# Designing an antibody against a nucleoside-diphosphate kinase

The target is nucleoside-diphosphate kinase from Aphidius gifuensis: MAENGKMTVSENNNKEKTLIMVKPDGVQRGLVGKIIQRYEEKGFKLVAIKMVWPTEELVKKHYAYHSEQPFFPALVKYICSGPVVAMVWEGFNAVKTGRIMLGTHTDFAPGTIRGDFCAHQIEKNITHGSHDLEAAKMEIKLWFSDKEIMNWTSWAEKWIYQ

The starting antibody Fv, numbered sequentially along each chain: VH: QVQLVQSGAEVKKPGASVKLSCKASGYTSKNSHIHWVRQAPGQSLEWLGWINPDNGVTQYSQKFQDRVTITRDTSARTSYMELSSLRSGDTAVYFCARTEFRNSNNLKDYWGKGTLVTVSS VL: DIQMTQSPDSLAVSLGERATINCKSSQSLLSDESNGDLLAWYQQKPGQPPKVLIYWASNRASGVPDRFSASGSGTDFTLTISSLQAADVAVYYCHQRGPGLRTFGQGTKVEIK

The predicted pose of the binder on its target:
């Protein structure tokens, strides 16, 4: 148990980690529990969670790849406008699958988180998920210390994976 | 209007380091990154990394991260790119570039003329 | 790494004819925060630095002629030159500007047939 926080991010196969964040609008709309439920129902393991009112510095680092975009000041203002819930989920293909579960802003497919809960708005889309594995590694390190990442074993793992 | 002025051509031996400069005149955009991109003779463009000159945050290509360092001097409006442990495959023209959005519908892209670095024994 | 694959590697087109270049990314370039995919098209003429033609997958950059157009979303993108001119002889690159590492396609050389 003392070693639970030592596991590194980005393990292959069943140990891959991604950052999923509920944005300020998702928090204000009371969607945190519903989003957690979606990820647990899929069979992902929650290994970190915290509620944070992010600083501008943190948000600018998180979205640094957008810092040249004309919408960046509004994006920073939006994410800083209230508390967020940052989460780390672990499982097979967690980065790609985690994003598929969120859905896209263009089609709002029923059954995705955004398709079920978002109005037609690109800017206020309730959630964030890491785009790829490298982004996941960077984002997890940005939002969580190594000690905040729990290395626990779910007894359900053998029922979820072959 | 932004103009990017790069340092002059360099000739280096294998194992040496090179430090190139990129000076902006007429700098206007906050949060505009300075990108470093190289091109070996007859080959594709390779992105090396970026720096945000306002806060010093960098991101590097995985291929080059162990050998490249990008820095800036805010007062001189200059970015530097240093590449260490040079080898013949590093012979290329090295560009710096910036992108500036005046609004969502008006993008301007500024490139330096490039600096030739030749690595020969 | 997001891999960017262009096709064809080279293309010979008669003056005034249509040139079509395809680009495929190994991952979706659709941004959750922007209206357009994070893909740009660049033109590079001999002895010159690259010049941006298209950003956000389909938006022409300032000063780019109307004969250049681009389309696509997600992982599949196309640059079209509707009527090739001599000045369009160049190498064309797609470039992803998404999260993580930024990458270029291998380039497509366009020549006059």

All structures and binding outcomes here are computed, not measured.

## The light chain's CDR-L1 loop

Q: Round 1 is light-chain Gln27→Asn + Asp32→Ile. Gln27 grazes target His131 and Asp132, while Asp32 forms salt bridges with target Arg99 and Arg114. In which direction does this push binding?

A: Sharply downward, by prediction, so the starting design stays. Asn27 still grazes His131, but Ile32 merely rests against Arg114. Leaving two arginines without their acidic partner is the likeliest cost.

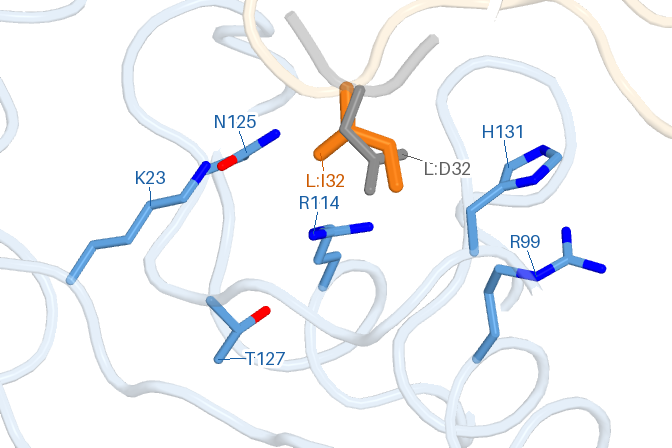
Light-chain Asp32→Ile near target Arg99, Arg114 and Asn125, with the old side chain gray, the new one orange and target residues blue. Here and below, any dashes link polar atoms that lie close in one sampled model; the text goes by what most predictions agree on, which may be fewer bonds.

Q: Round 2 is light-chain Glu33→Tyr + Gly98→Gln. Glu33 pairs with target Lys23 and lies against Tyr63, His66, Phe71 and Leu75; Gly98 skims target Tyr65. Suppose both were introduced: what would happen?

A: Predicted binding would weaken, so neither is kept. Tyr33 retains the packing and Gln98 reaches target His131, but the Lys23 salt bridge becomes a neutral hydrogen bond, probably a poorer match.

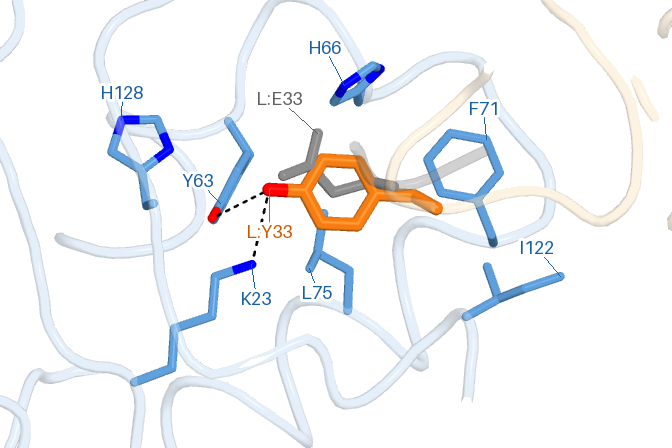
Light-chain Glu33→Tyr among target Lys23, Tyr63, His66 and Phe71.

Q: Round 3 is light-chain Leu30→Val + Ser31→Asp. Leu30 lies against target Thr104 and His105, and Ser31 hydrogen-bonds to His66 and His105. Would you estimate that this strengthens, weakens or preserves binding?

A: Strengthens, by this estimate, and both carry forward. Val30 gains a backbone hydrogen bond to target Arg99, and Asp31 bonds to target Tyr65 and His66. A short hydrogen-bond acceptor may suit that spot, though the pair shares the credit.

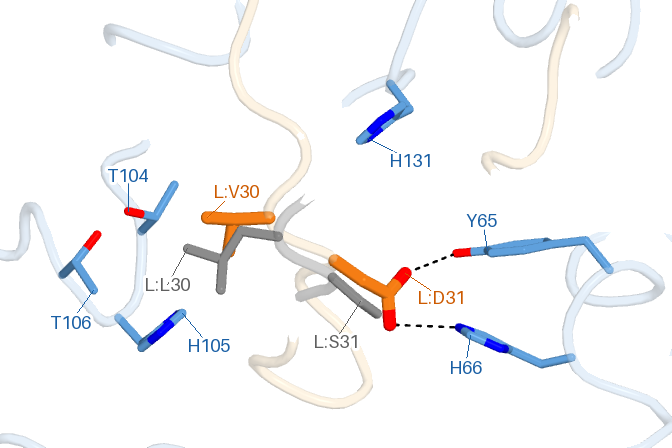
Light-chain Leu30→Val + Ser31→Asp beside target Tyr65, His66, Thr104 and His105.

## Around target Ala64 to Glu68

Q: Round 4 is heavy-chain His33→Lys + Asn52→Val + light-chain Gly36→Arg. His33 hydrogen-bonds to target Ser67 and Glu68, Asn52 brushes Ser67, and Gly36 has no lasting contact. Which way does binding move?

A: Upward, in the model, and all three join the best design so far. Lys33 bonds to the backbone of target Ala64 and Tyr65 and pairs with Glu68. Val52 and Arg36 contribute little or no contact, so lysine's charge and reach plausibly matter most.

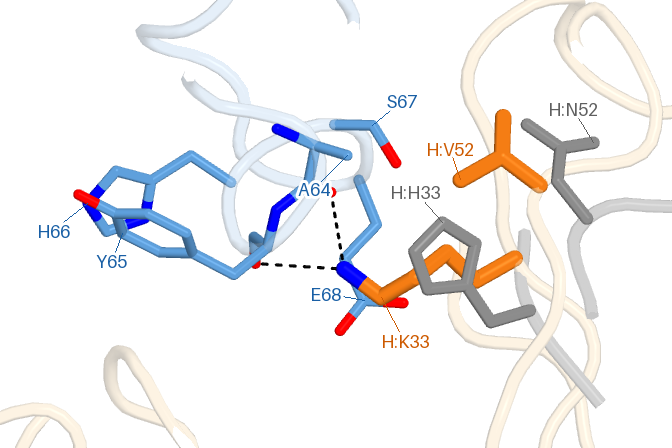
Heavy-chain His33→Lys + Asn52→Val facing target Ala64, Tyr65, Ser67 and Glu68.

Q: Round 5 is heavy-chain Lys33→Glu + Val57→Gly + light-chain Ser34→Leu. Lys33 holds the contacts just described, Val57 rests on target Lys61 and Ala64, and Ser34 on target Phe71. What would these substitutions do?

A: Modelled binding would fall steeply, so all are dropped. The antibody shifts on the target: Glu33 only grazes Tyr65 and Gly57 loses its grip, though Leu34 keeps Phe71. An acid facing Glu68 and backbone oxygens is probably repelled.

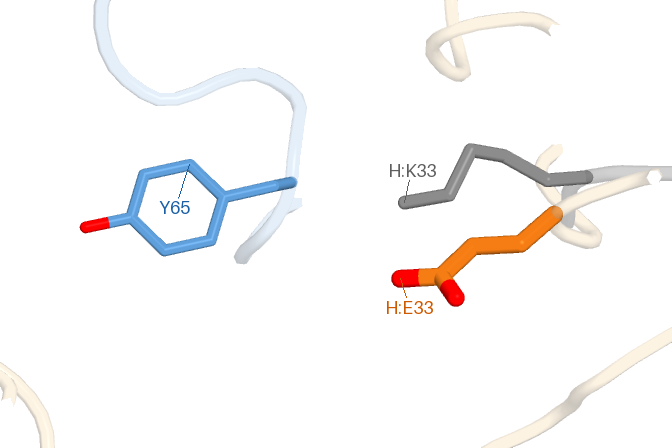
Heavy-chain Lys33→Glu near target Tyr65, with the old binder laid onto the new pose.

## The CDR3 loops and their neighbors

Q: Round 6 is heavy-chain Phe101→Leu + light-chain Pro99→Tyr. Phe101 covers target Gln69 and Pro70, and Pro99 sits against target Tyr65 and His131. What is your estimate: stronger, weaker or preserved?

A: Weaker, by this estimate, and the pair is set aside. Both replacements keep the same partners, so the contacts do not explain the loss.

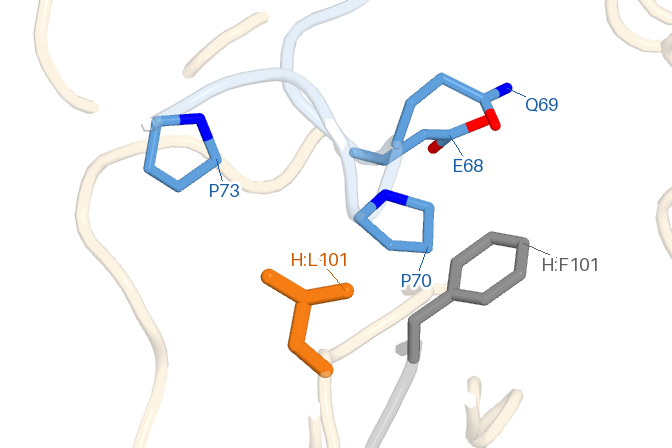
Heavy-chain Phe101→Leu beside target Gln69 and Pro70.

Q: Round 7 is heavy-chain Ser104→Trp + light-chain Asp31→Glu + Gly98→Gln. Ser104 touches target Pro70, Asp31 bonds to target His66, and Gly98 now has no steady partner. Where does this push binding?

A: Downward, the prediction says, and none is retained. Trp104 adds target Phe71, Glu31 keeps the His66 bond, and Gln98 brushes target His131. All three are larger, so crowding is possible, but the contacts show no clear cause.

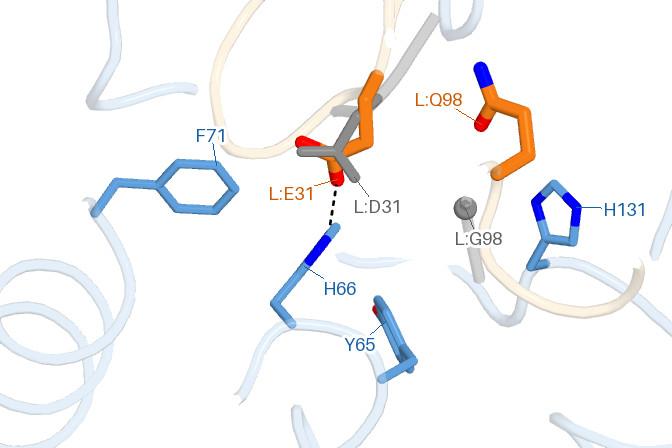
Light-chain Asp31→Glu + Gly98→Gln near target Tyr65, His66 and His131.

Q: Round 8 is light-chain Val30→Asn + Asp31→Tyr. Val30 now only skims target His105 and Thr106, while Asp31 bonds to His66. Suppose we made both substitutions: what follows?

A: Binding would be expected to weaken, so Val30 and Asp31 stay. Asn30 skims the same residues, but Tyr31 trades the His66 bond for packing on target His131, and light-chain Glu33 loses its salt bridge to target Lys23. The bulky ring may unsettle the loop.

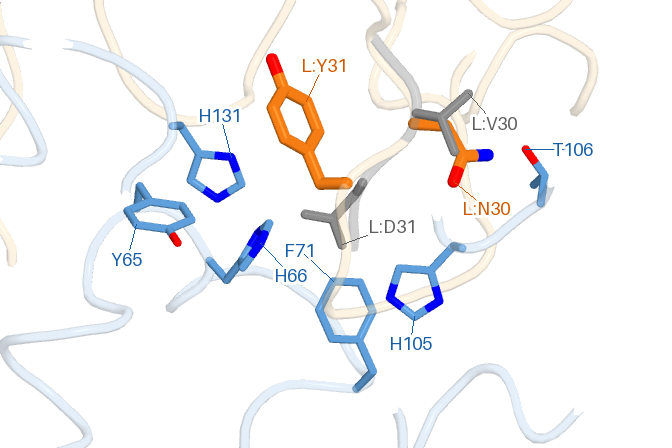
Light-chain Val30→Asn + Asp31→Tyr near target His66, His105, Thr106 and His131.

Q: Round 9 is light-chain Gly100→Arg + Leu101→Arg. Gly100 just reaches target Asp132, and Leu101 has no lasting contact. Does your best estimate have binding strengthened, weakened or preserved?

A: Strengthened, by this estimate, and both enter the best design so far. Arg100 lies against target His131 and Asp132, and Arg101 forms a salt bridge with target Glu134. Long, positive side chains appear to recruit a little-used acidic patch.

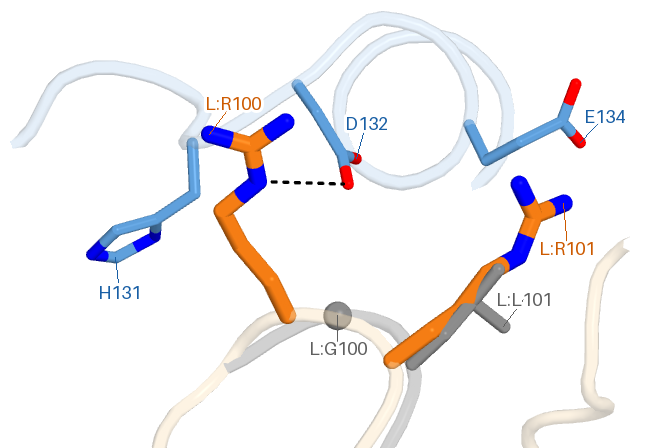
Light-chain Gly100→Arg + Leu101→Arg facing target His131, Asp132 and Glu134.

Q: Round 10 is heavy-chain Phe101→Trp + light-chain Ser34→Ala. Phe101 covers target Gln69 and Pro70, and Ser34 touches target Phe71. In which direction does binding go?

A: Downward, as computed, so neither stays. The packing partners remain, and Trp101 even adds a hydrogen bond to the backbone of target Glu68. The contacts leave this decline unexplained.

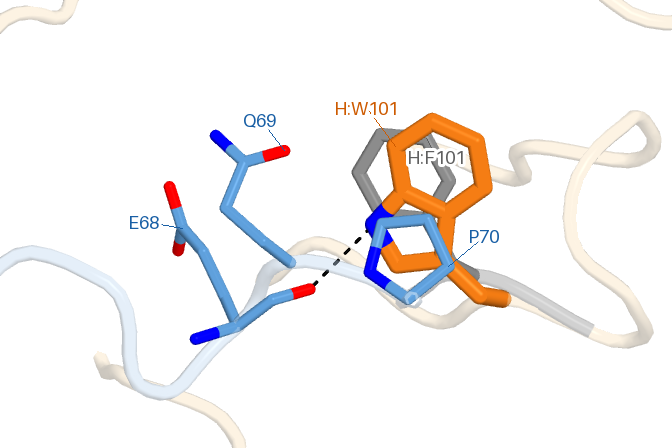
Heavy-chain Phe101→Trp beside target Glu68, Gln69 and Pro70.

Q: Round 11 is heavy-chain Lys33→Arg + light-chain Ser28→His + Trp56→Phe. Lys33 bonds to the backbone of target Ala64 and Tyr65, Ser28 has no steady partner, and Trp56 bonds to target Gln69 and covers Pro70. What would happen with all three?

A: Predicted binding would weaken, and they are discarded. Arg33 pairs with target Glu68 and His28 meets target His105, but the Ala64 bond goes. So does the Gln69 bond, since phenylalanine lacks tryptophan's ring NH. Either loss could be responsible.

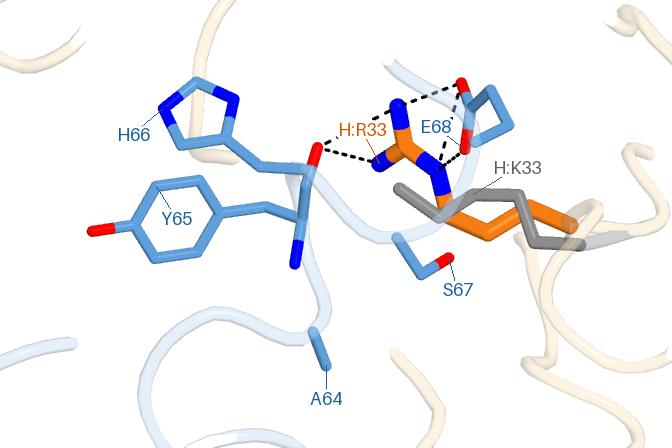
Heavy-chain Lys33→Arg near target Ala64, Tyr65 and Glu68.

Q: Round 12 is heavy-chain Val52→Leu + Phe101→Arg. Val52 skims target Ala64 and Ser67, and Phe101 rests on Gln69 and Pro70. Would you expect stronger, weaker or preserved binding?

A: Much weaker, by this estimate, so both are dropped. Leu52 presses on Ser67, and Arg101 bonds to its backbone. Meanwhile, light-chain Glu33 loses target His66, and light-chain Arg97 loses its salt bridge to target Glu68. The new residues may disturb that network.

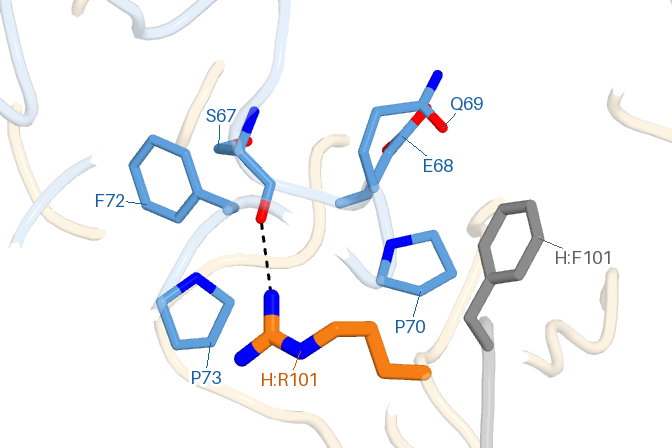
Heavy-chain Phe101→Arg near target Ser67, Gln69, Pro70 and Pro73.

## The edges of the interface

Q: Round 13 is heavy-chain Ser32→Pro + light-chain Ser28→Glu. Ser32 brushes target Ser67 and Glu68, while Ser28 has no lasting contact. Which way is binding pushed?

A: Hardly anywhere, by prediction, and the best design so far stands. Glu28 gains a hydrogen bond to target Thr106, while Pro32 and neighboring heavy-chain Asn31 lose contacts. The effects may cancel.

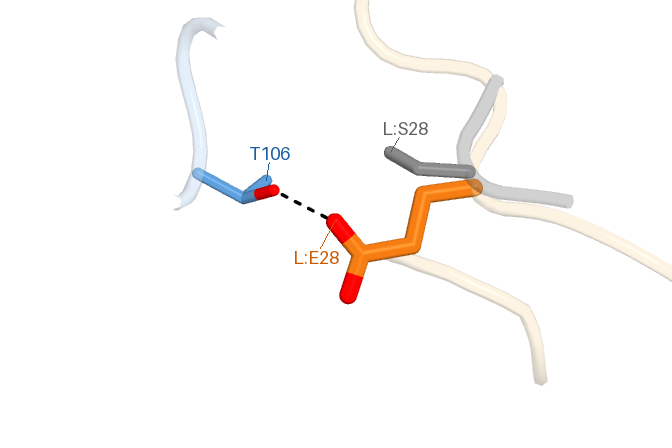
Light-chain Ser28→Glu beside target Thr106.

Q: Round 14 is light-chain Asn35→Lys + Arg101→Leu. Asn35 grazes target Gln121 and Ile122, and Arg101 pairs with target Glu134. Suppose both went in: how would binding respond?

A: It would weaken in the model, so neither is adopted. Both new residues lack steady contact. Losing the Glu134 salt bridge is the likelier cause, consistent with round 9.

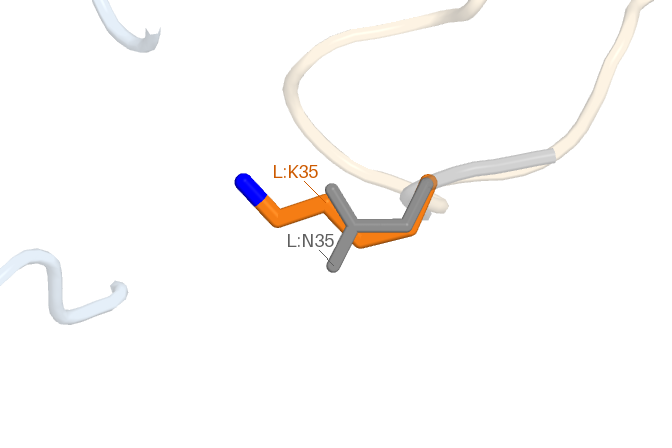
Light-chain Asn35→Lys, with the old binder laid onto the new pose and no target residue close enough to draw.

Q: Round 15 is heavy-chain Asn106→Asp + light-chain Ser34→Ala. Asn106 has no steady partner, and Ser34 touches target Phe71. Your best estimate: strengthened, weakened or preserved?

A: Roughly preserved, by this estimate, and the pair is not carried forward. Asp106 makes no lasting contact, and Ala34 keeps Phe71. Alanine seems tolerated, which points toward tryptophan as the cost in round 10.

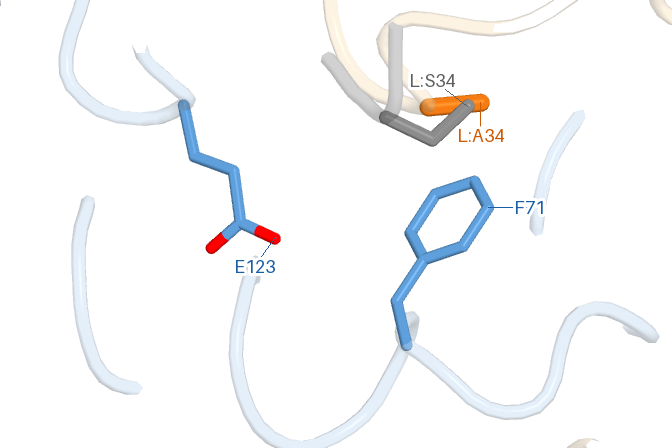
Light-chain Ser34→Ala near target Phe71 and Glu123.

## What this target wants

The best design overall comes from round 9 and is predicted to bind far better than the start. It carries heavy-chain His33→Lys + Asn52→Val and light-chain Leu30→Val + Ser31→Asp + Gly36→Arg + Gly100→Arg + Leu101→Arg.

Its sequence: VH: QVQLVQSGAEVKKPGASVKLSCKASGYTSKNSKIHWVRQAPGQSLEWLGWIVPDNGVTQYSQKFQDRVTITRDTSARTSYMELSSLRSGDTAVYFCARTEFRNSNNLKDYWGKGTLVTVSS VL: DIQMTQSPDSLAVSLGERATINCKSSQSLVDDESNRDLLAWYQQKPGQPPKVLIYWASNRASGVPDRFSASGSGTDFTLTISSLQAADVAVYYCHQRGPRRRTFGQGTKVEIK

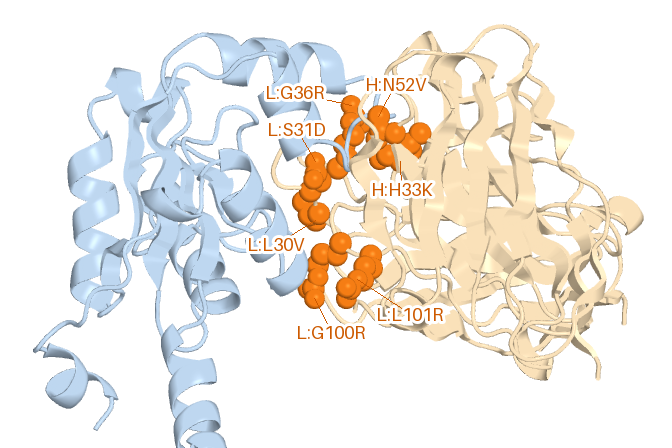
The whole final complex, target pale blue and binder pale orange, with side chains that differ from the start as orange spheres.

The predictions favor matched charges, although every substitution was tried alongside others. Light-chain Asp32 and Glu33 supply acids for target Arg99, Arg114 and Lys23, and the short light-chain Asp31 bonds to target His66. Positive side chains suit the acidic regions: heavy-chain Lys33 and light-chain Arg97 and Arg102 around target Glu68, and light-chain Arg100 and Arg101 by target Asp132 and Glu134.

Over target Gln69 and Pro70, the predictions favor keeping heavy-chain Phe101 and light-chain Trp56. They argue against removing the light-chain acids, enlarging light-chain residue 31, or placing an acid at heavy-chain position 33. Extra contacts alone are a poor guide, especially when they come at the expense of an existing salt bridge.